Interviewer: The surface this nanobody covers on its target, a DUF4031 domain-containing protein, takes in a helix, a neighbouring strand and nearby loops. Residues are numbered sequentially along each chain, not by an antibody scheme.

Target: MAVYVDDMRAPYGRMVMCHMLADTDQELHAMAARIGVARRWHQKAGTPHSHYDICLSKRMKAVAAGAVEIGRPDVAALIQRKRAATANDGEA

Starting binder: EVQLVESGGGLVQPGRSLTLSCAASGFTVSDYAMGWYRQAPGKQRELVAAIYGDVTMYADSVKGRFTISRDNAKNSIYLQMNSLRPEDTALYYCAAEDEERGRFYWGQGTQVTVSS

Computed backbone of the complex, before any changes:
């Protein structure tokens, strides 16, 4: 069971964001609730790319709560793992 | 008006140290997530270190060598860079996140060059 955060490189309006991903949407939503991130920041639900857009302060809270910092190759590997799991579980 | 002013960059030999400073005005540094980003020629800007409350975090490439700190009395943050390497060469930016106002602020940057 793990939640992941990538690099703070995603501009979003006047903010800079990163993606918070997880092995499952259930784990993803649990961390979001724990760190105070509203559901409107959840993107691509039900797909391997399911994630929240989170700001720097929330990223730091997530890491303090046990989220694993990952880079772009790790994100790609995570997406591939979730695609394989989706094919086995029937998730889109 | 929010301003972030970096200083302390320069040309140094590998293995040496530098301290970057970022003086903030228009807000209180202890209320915000703040950090240092860097951008090398031809590369994307990347987070190097961040501080928010009692929490700090670092890019893997700088862990054990760089230390971020905050001085509330001077309304400033710092980046102590030890054991500098040529790959640390970049323009270093101070940054602050104002989540309440939905803004992310950047300084103008200070150049660090690590070369023999």
């Amino acid at each position: 069971m793990a939640v992941y955060v990538d690099d703070m490189r995603a501009p979003y309006g006047r903010m800079v964001m990163c993606h918070m991903l997880a092995d499952t949407d259930q784990e993803l939503h649990a961390m979001a609730a724990r760190i105070g991130v509203a559901r409107r920041w959840h993107q691509k639900a039900g797909t391997p790319h399911s994630h929240y857009d989170i700001c720097l302060s929330k990223r730091m809270k997530a890491v303090a709560a046990g989220a694993v910092e990952i880079g772009r190759p790790d994100v790609a590997a995570l997406i591939q793992r979730k695609r394989a799991a989706t094919a086995n579980d029937g998730e889109a | 008006e929010v301003q972030l002013v970096e200083s302390g960059g320069g040309l140094v030999q590998p293995g040496r140290s530098l301290t970057l400073s970022c003086a903030a005005s228009g807000f209180t540094v202890s209320d915000y997530a703040m950090g240092w980003y860097r951008q090398a020629p031809g590369k994307q800007r990347e987070l190097v270190a961040a501080i928010y409350g009692d929490v700090t975090m670092y890019a893997d490439s700088v862990k054990g060598r760089f230390t971020i700190s905050r001085d509330n009395a001077k309304n400033s943050i710092y980046l102590q860079m030890n054991s500098l390497r040529p790959e640390d060469t970049a323009l270093y930016y101070c940054a602050a996140e104002d989540e309440e106002r939905g803004r992310f602020y950047w300084g103008q940057g200070t150049q660090v060059t690590v070369s023999s």

How do the two meet?

Designer: All the structures here, and the binding verdicts drawn from them, are computed rather than measured. The binder's first two binding loops, CDR1 and CDR2, lie against the target helix around Leu56, Ser57 and Met60. The third, CDR3, spans the start of that helix and the target's Arg14 to Val16, while the framework reaches target Met8 and Arg9.

Interviewer: The starting binder is our parent sequence until a design outranks it. What does Ala33 to Ser do in CDR1?

Designer: It ranks far worse. Ala33 rests against target Leu56 and Ser57, and with serine the binder has no reliable placement. The added hydroxyl may be costly to bury in a snug, partly nonpolar spot.

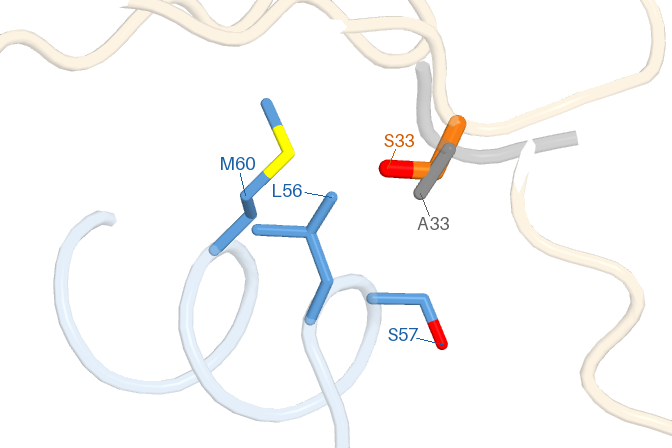
Binder Ala33 to Ser, with the old side chain gray, the new one orange, and target Leu56, Ser57 and Met60 blue. Each close-up shows one of several predicted models, with close polar atoms joined by dashes; the text goes by what most predictions agree on, which may be fewer bonds.

Interviewer: What about Glu99 to Asp, Arg101 to Asn, Arg103 to Val and Phe104 to Leu, all in CDR3?

Designer: The ranking hardly moves, so the parent sequence stays. The shorter Asp99 loses a hydrogen bond to target Ser57 and a salt bridge to Lys58. Leu104 keeps the backbone hydrogen bond to target Arg14 and contact with Val16, but leaves Met15 and Leu56. Val103 removes a positive charge beside target Arg14, possibly offsetting those losses. Position 101 has no stable contact either way.

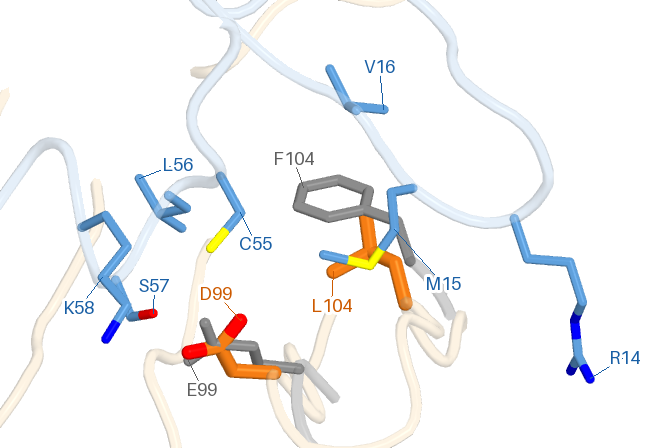
Binder Phe104 to Leu and Glu99 to Asp, near target Arg14, Val16, Ser57 and Lys58.

Interviewer: And Tyr52 to Lys and Thr56 to Met in CDR2, with Glu97 to Gln and Phe104 to Val in CDR3?

Designer: That design ranks worse, and its binding position is uncertain. In the parent sequence, Tyr52 lies against target Ser57 and Met60, while Glu97 hydrogen-bonds to the backbone of target Leu56 and Ser57. A negative charge suits the exposed backbone NH groups at a helix's start, so neutral glutamine may serve less well, though no substitution is isolated here.

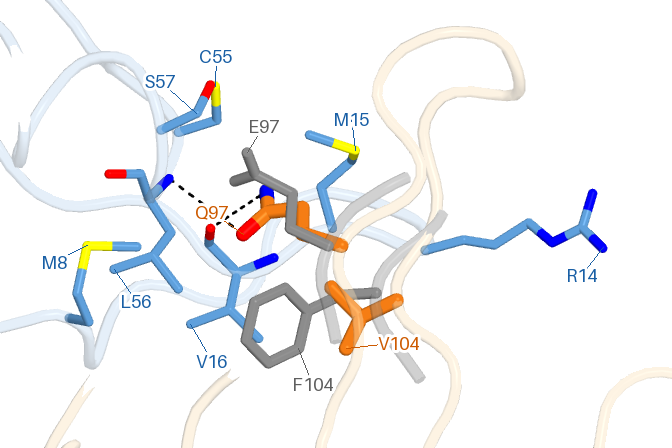
Binder Glu97 to Gln and Phe104 to Val, near target Met15, Val16, Leu56 and Ser57.

Interviewer: How does the binder fare with Gly53 to Asp, Glu99 to Asp, Arg103 to Ile and Phe104 to Ser?

Designer: Predicted binding is about the same, and none is kept. Ser104 retains the backbone bond to target Arg14 but gives up the ring's nonpolar contacts, while binder Tyr37 meets target Val16. Ile103 still touches target Arg14, Asp99 loses the glutamate's polar bonds, and Asp53 in CDR2 finds no steady partner. The ring at 104 appears dispensable.

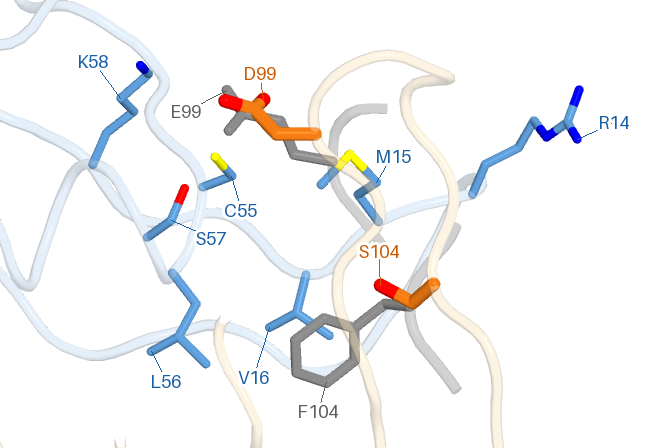
Binder Phe104 to Ser and Glu99 to Asp, beside target Arg14, Met15, Val16 and Lys58.

Interviewer: Suppose it takes Ala33 to Lys, Tyr52 to Lys, Glu97 to Val and Phe104 to Arg.

Designer: This is predicted to impair binding severely, and no credible complex forms. All four original residues touch target Leu56 or Ser57. Adding three positive charges and removing a negative one plausibly clashes with a surface already rich in arginine and lysine.

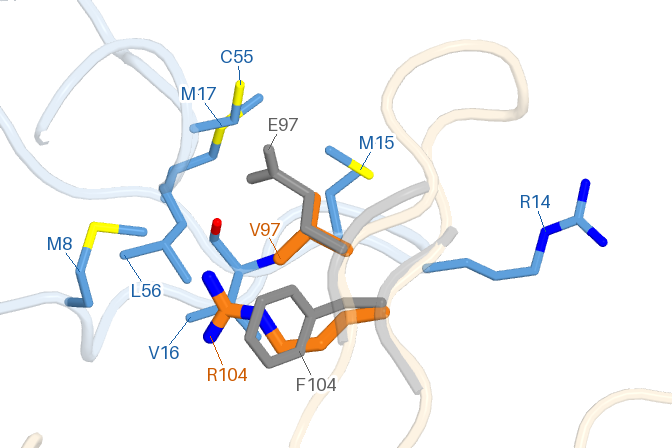
Binder Phe104 to Arg and Glu97 to Val, laid onto the parent sequence's pose near target Arg14, Met15 and Leu56.

Interviewer: What comes of Ala33 to Asn, Met57 to Val, Glu97 to Asn and Arg103 to Glu?

Designer: It ranks far worse, with no dependable pose. Glu103 could in principle attract target Arg14, but the design also alters two residues touching target Leu56, along with CDR2's Met57, which lies against target Arg59, Met60 and Val63. Their effects cannot be separated.

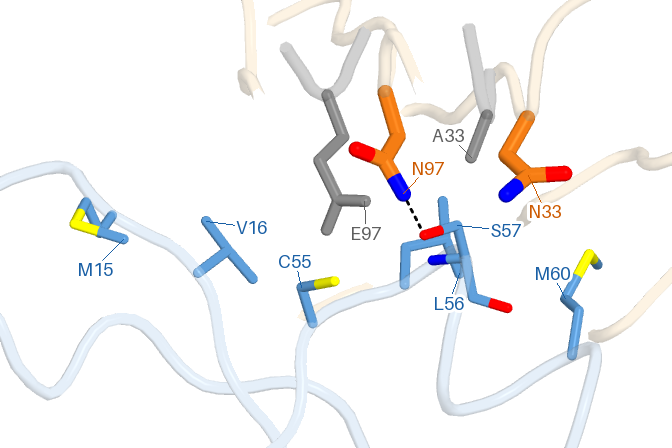
Binder Glu97 to Asn and Ala33 to Asn, with target Cys55, Leu56, Ser57 and Met60.

Interviewer: What does Glu99 to Asp do alone?

Designer: It ranks level with the parent sequence. The bonds to target Ser57 and Lys58 go, leaving a faint touch on Cys55. Elsewhere in the loop, Glu100 gains a salt bridge to target Arg40 and Gly102 a backbone bond to target Val16, while Phe104 loses its bond to target Arg14. These shifts may cancel out.

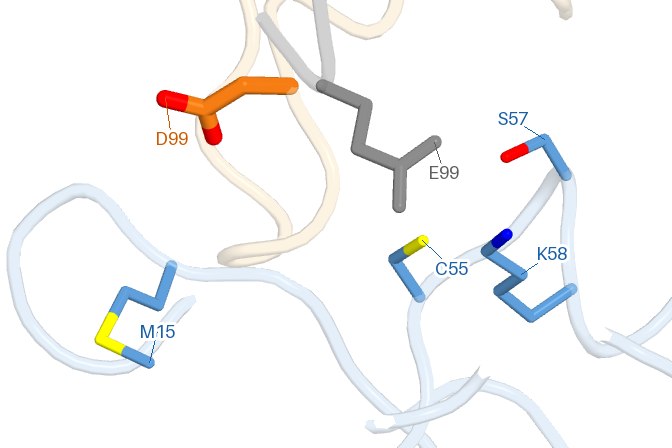
Binder Glu99 to Asp, beside target Cys55, Ser57 and Lys58.

Interviewer: And Glu99 to Pro?

Designer: Predicted binding is essentially unchanged, so glutamate stays. Proline only grazes target Ser57 and Lys58 and cannot form the salt bridge. That bridge seems to contribute little, as is common where water competes for charged groups.

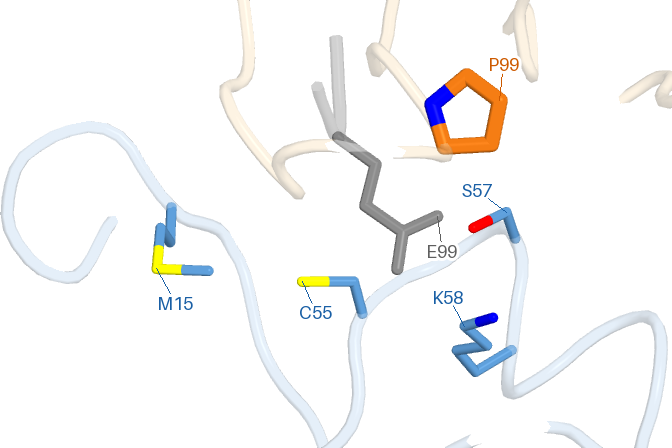
Binder Glu99 to Pro, beside target Cys55, Ser57 and Lys58.

Interviewer: What about Glu97 to Val by itself?

Designer: The design ranks far worse. Glutamate fits against target Met15, Cys55 and Leu56, and hydrogen-bonds to both the helix backbone and the Ser57 side chain. Valine can make none of those bonds, and the binder no longer docks convincingly. I infer that Glu97 is an anchor.

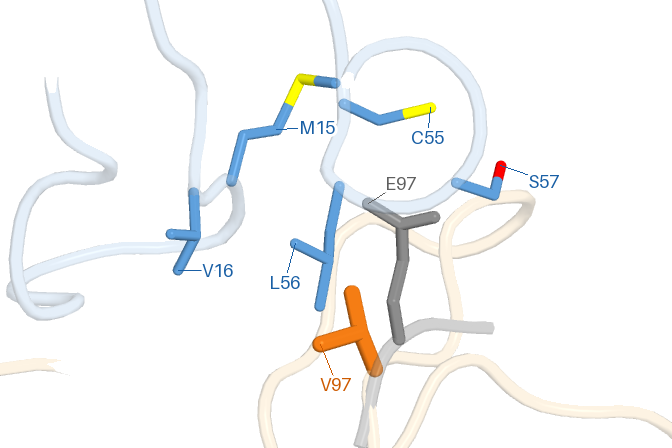
Binder Glu97 to Val, with target Met15, Cys55, Leu56 and Ser57.

Interviewer: And Phe104 to Val by itself?

Designer: It is predicted to bind much more tightly, and becomes the parent sequence. Val104 keeps the backbone bond to target Arg14 and contact with Met15, but releases Val16 and Leu56. In the framework, Tyr37 now meets target Val16 and Gln44 meets target Ala10, though Glu46 loses its salt bridge to target Arg9. A compact side chain that favors an extended backbone may seat the binder better. Valine's earlier appearance in a poorer design shows how accompanying substitutions can hide a gain.

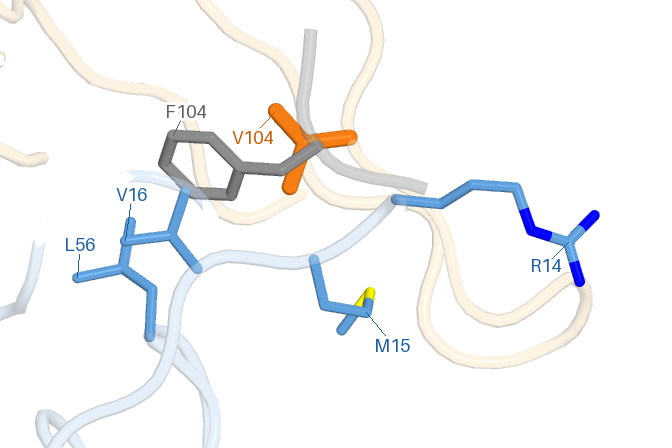
Binder Phe104 to Val, among target Arg14, Met15, Val16 and Leu56.

Interviewer: With Val104 in place, what does Ala33 to Val do?

Designer: It is predicted to impair binding greatly. Alanine's fit against target Leu56 and Ser57 gives way to an unresolved pose. Since both polar serine and nonpolar valine do badly, limited room is the likeliest shared explanation.

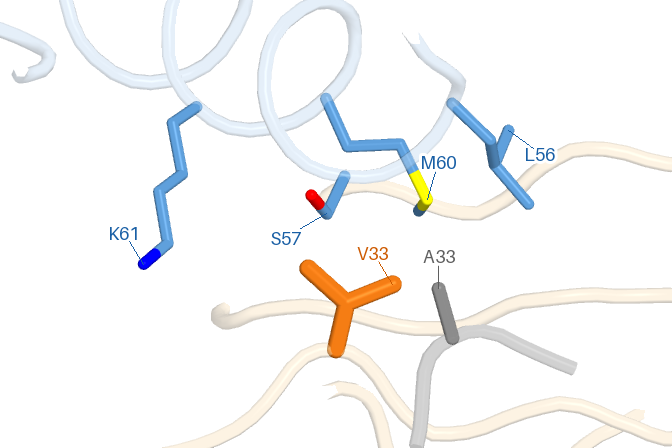
Binder Ala33 to Val, facing target Leu56, Ser57 and Met60.

Interviewer: How about Met57 to Tyr in CDR2?

Designer: That ranks worse. Tyrosine keeps contact with target Arg59 and reaches Glu69, but loses Met60 and Val63, while binder Tyr52 picks up target Lys61. The rigid ring may fit this helix face less comfortably than flexible methionine.

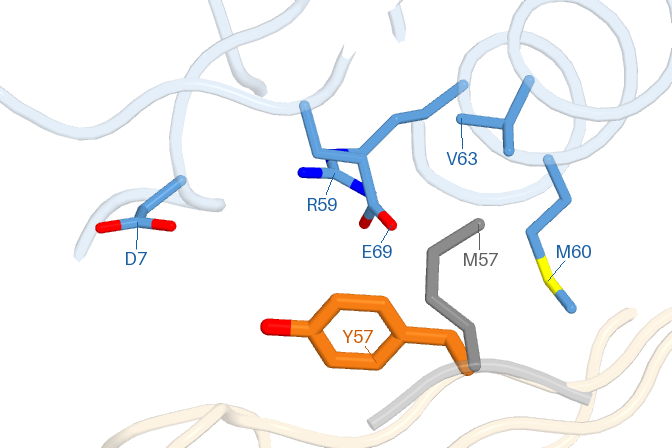
Binder Met57 to Tyr, with target Arg59, Met60, Val63 and Glu69.

Interviewer: Take Val55 to Trp, Thr56 to Lys, Glu97 to Val and Gly102 to Asn together.

Designer: The design is predicted to bind far more weakly, with no trustworthy placement. In the parent sequence, Val55 touches target Met60, while Thr56 and Gly102 only skim the surface. Losing Glu97's hydrogen bonds could be enough, given that substitution's effect alone, although the others may contribute.

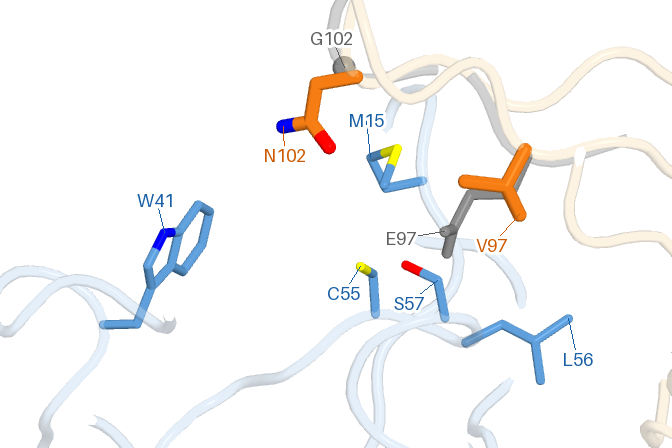
Binder Glu97 to Val and Gly102 to Asn, laid onto the parent sequence's pose near target Met15, Trp41, Leu56 and Ser57.

Interviewer: What happens with Val104 to Gln?

Designer: It ranks far worse. Glutamine still touches target Met15 and forms a hydrogen bond to the backbone of Val16, but the backbone pairing with Arg14 disappears. Binder Gln44 also leaves target Ala10, while Glu46 regains its salt bridge. The longer, polar side chain may draw the loop out of its favored alignment.

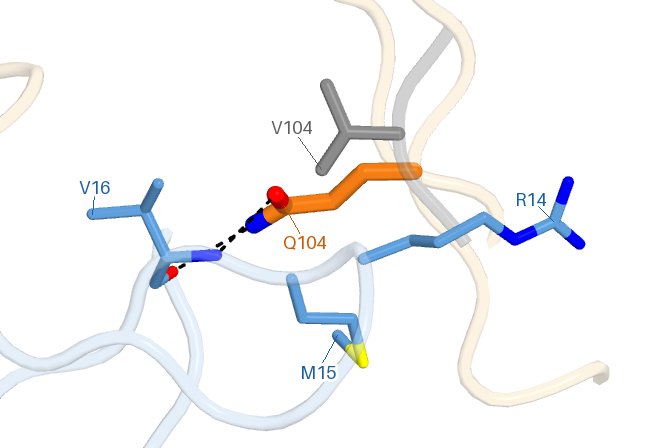
Binder Val104 to Gln, beside target Arg14, Met15 and Val16.

Interviewer: And Ile51 to Val, Met57 to Thr, Glu99 to Ile and Val104 to Ile?

Designer: Predicted binding is much weaker, and the complex is too uncertain to read. In the parent sequence, Ile51 in CDR2 brushes target Met60, Met57 and Glu99 engage the helix, and Val104 pairs with target Arg14. Those contacts do not reveal which substitution is responsible.

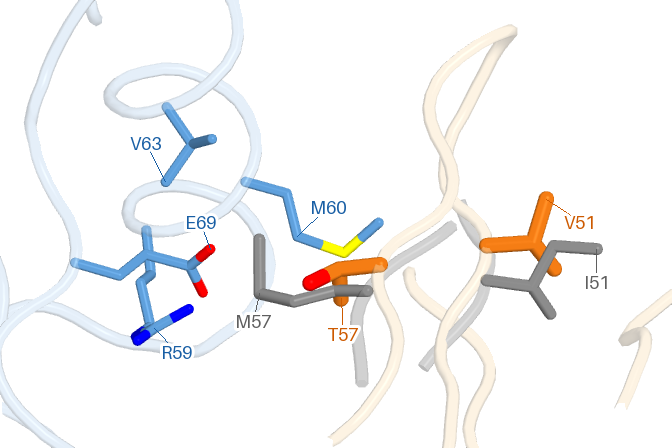
Binder Met57 to Thr and Ile51 to Val, near target Arg59, Met60 and Val63.

Interviewer: What does Gly102 to Leu do in CDR3?

Designer: It is predicted to improve binding, and joins Val104 in the parent sequence. Glycine scarcely reaches target Arg14 and Met15, whereas leucine settles against Met15. Covering that nonpolar side chain is a plausible source of the gain. The framework shifts too, restoring Glu46's bridge to target Arg9 and losing the Tyr37 and Gln44 contacts with target Val16 and Ala10.

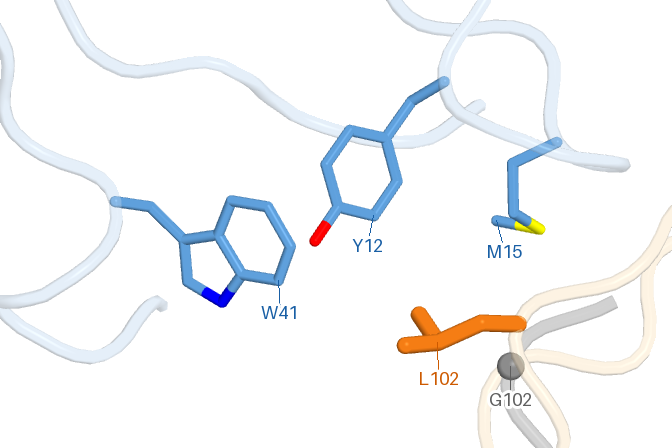
Binder Gly102 to Leu, with target Tyr12, Met15 and Trp41.

Interviewer: What about Val55 to Met, Thr56 to Phe, Met57 to Ser and Arg103 to Val?

Designer: This design ranks better, and all four are carried forward. The longer Met55 reaches target Lys61 as well as Met60. Val103 stays against target Arg14 without the charge repulsion. Phe56, like threonine, makes only glancing contact, and binder Ser57 gives up most of methionine's hold on the helix. Positions 55 and 103 offer plausible explanations, but neither is isolated.

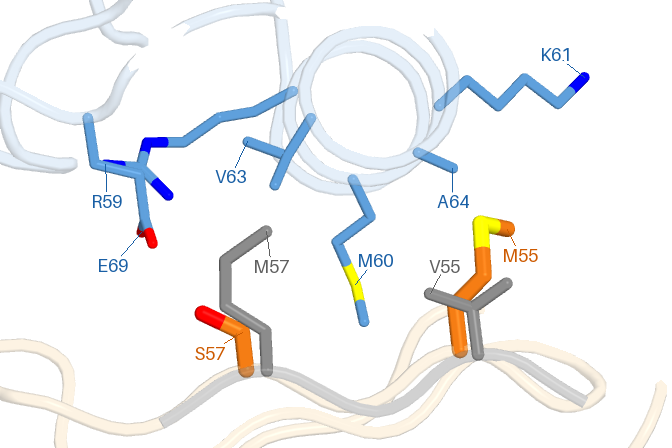
Binder Met57 to Ser and Val55 to Met, along target Arg59, Met60, Lys61 and Val63.

Interviewer: How does Glu99 to Asp fare in this parent sequence?

Designer: It ranks about the same and is not kept. Aspartate holds the hydrogen bond to target Ser57 but loses the Cys55 contact and the Lys58 salt bridge, again suggesting that the bridge matters little.

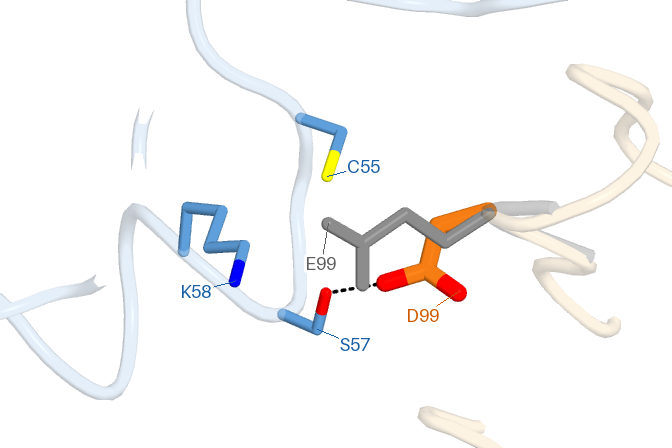
Binder Glu99 to Asp, next to target Cys55, Ser57 and Lys58.

Interviewer: Which design is best overall?

Designer: The one combining Val55 to Met, Thr56 to Phe, Met57 to Ser, Gly102 to Leu, Arg103 to Val and Phe104 to Val. It ranks far better than the start, and its interface is predicted with confidence.

Its sequence: EVQLVESGGGLVQPGRSLTLSCAASGFTVSDYAMGWYRQAPGKQRELVAAIYGDMFSYADSVKGRFTISRDNAKNSIYLQMNSLRPEDTALYYCAAEDEERLVVYWGQGTQVTVSS

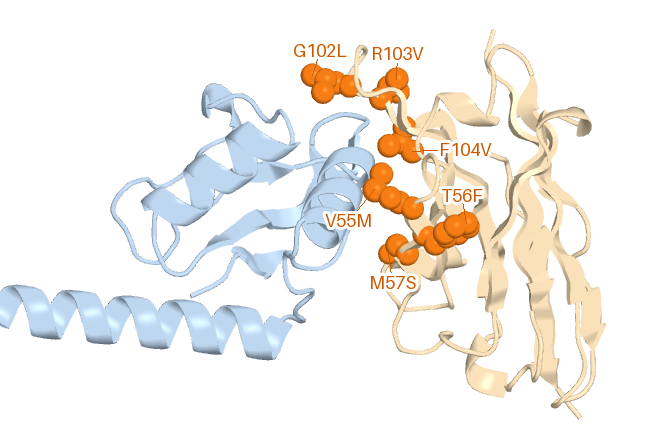
The whole final complex, with the target pale blue, the binder pale orange and side chains that differ from the start as orange spheres.

Interviewer: So what does this target want from a binder?

Designer: At the start of the target helix, the predictions favor a glutamate at binder position 97 to accept hydrogen bonds, and a small alanine at 33. Along target Arg14 and Met15, they favor nonpolar side chains: valine at 104 with its backbone bond intact, and leucine at 102. Binder Ala50, Tyr52 and Met55 cover target Met60, although Met55, like the uncharged Val103, is supported only as part of a group. Position 99 is more forgiving, accepting aspartate or proline.

The predictions argue against enlarging binder Ala33, removing Glu97's carboxylate, and placing tyrosine at 57 or glutamine at 104. More tentatively, they discourage adding positive charge against this already basic surface.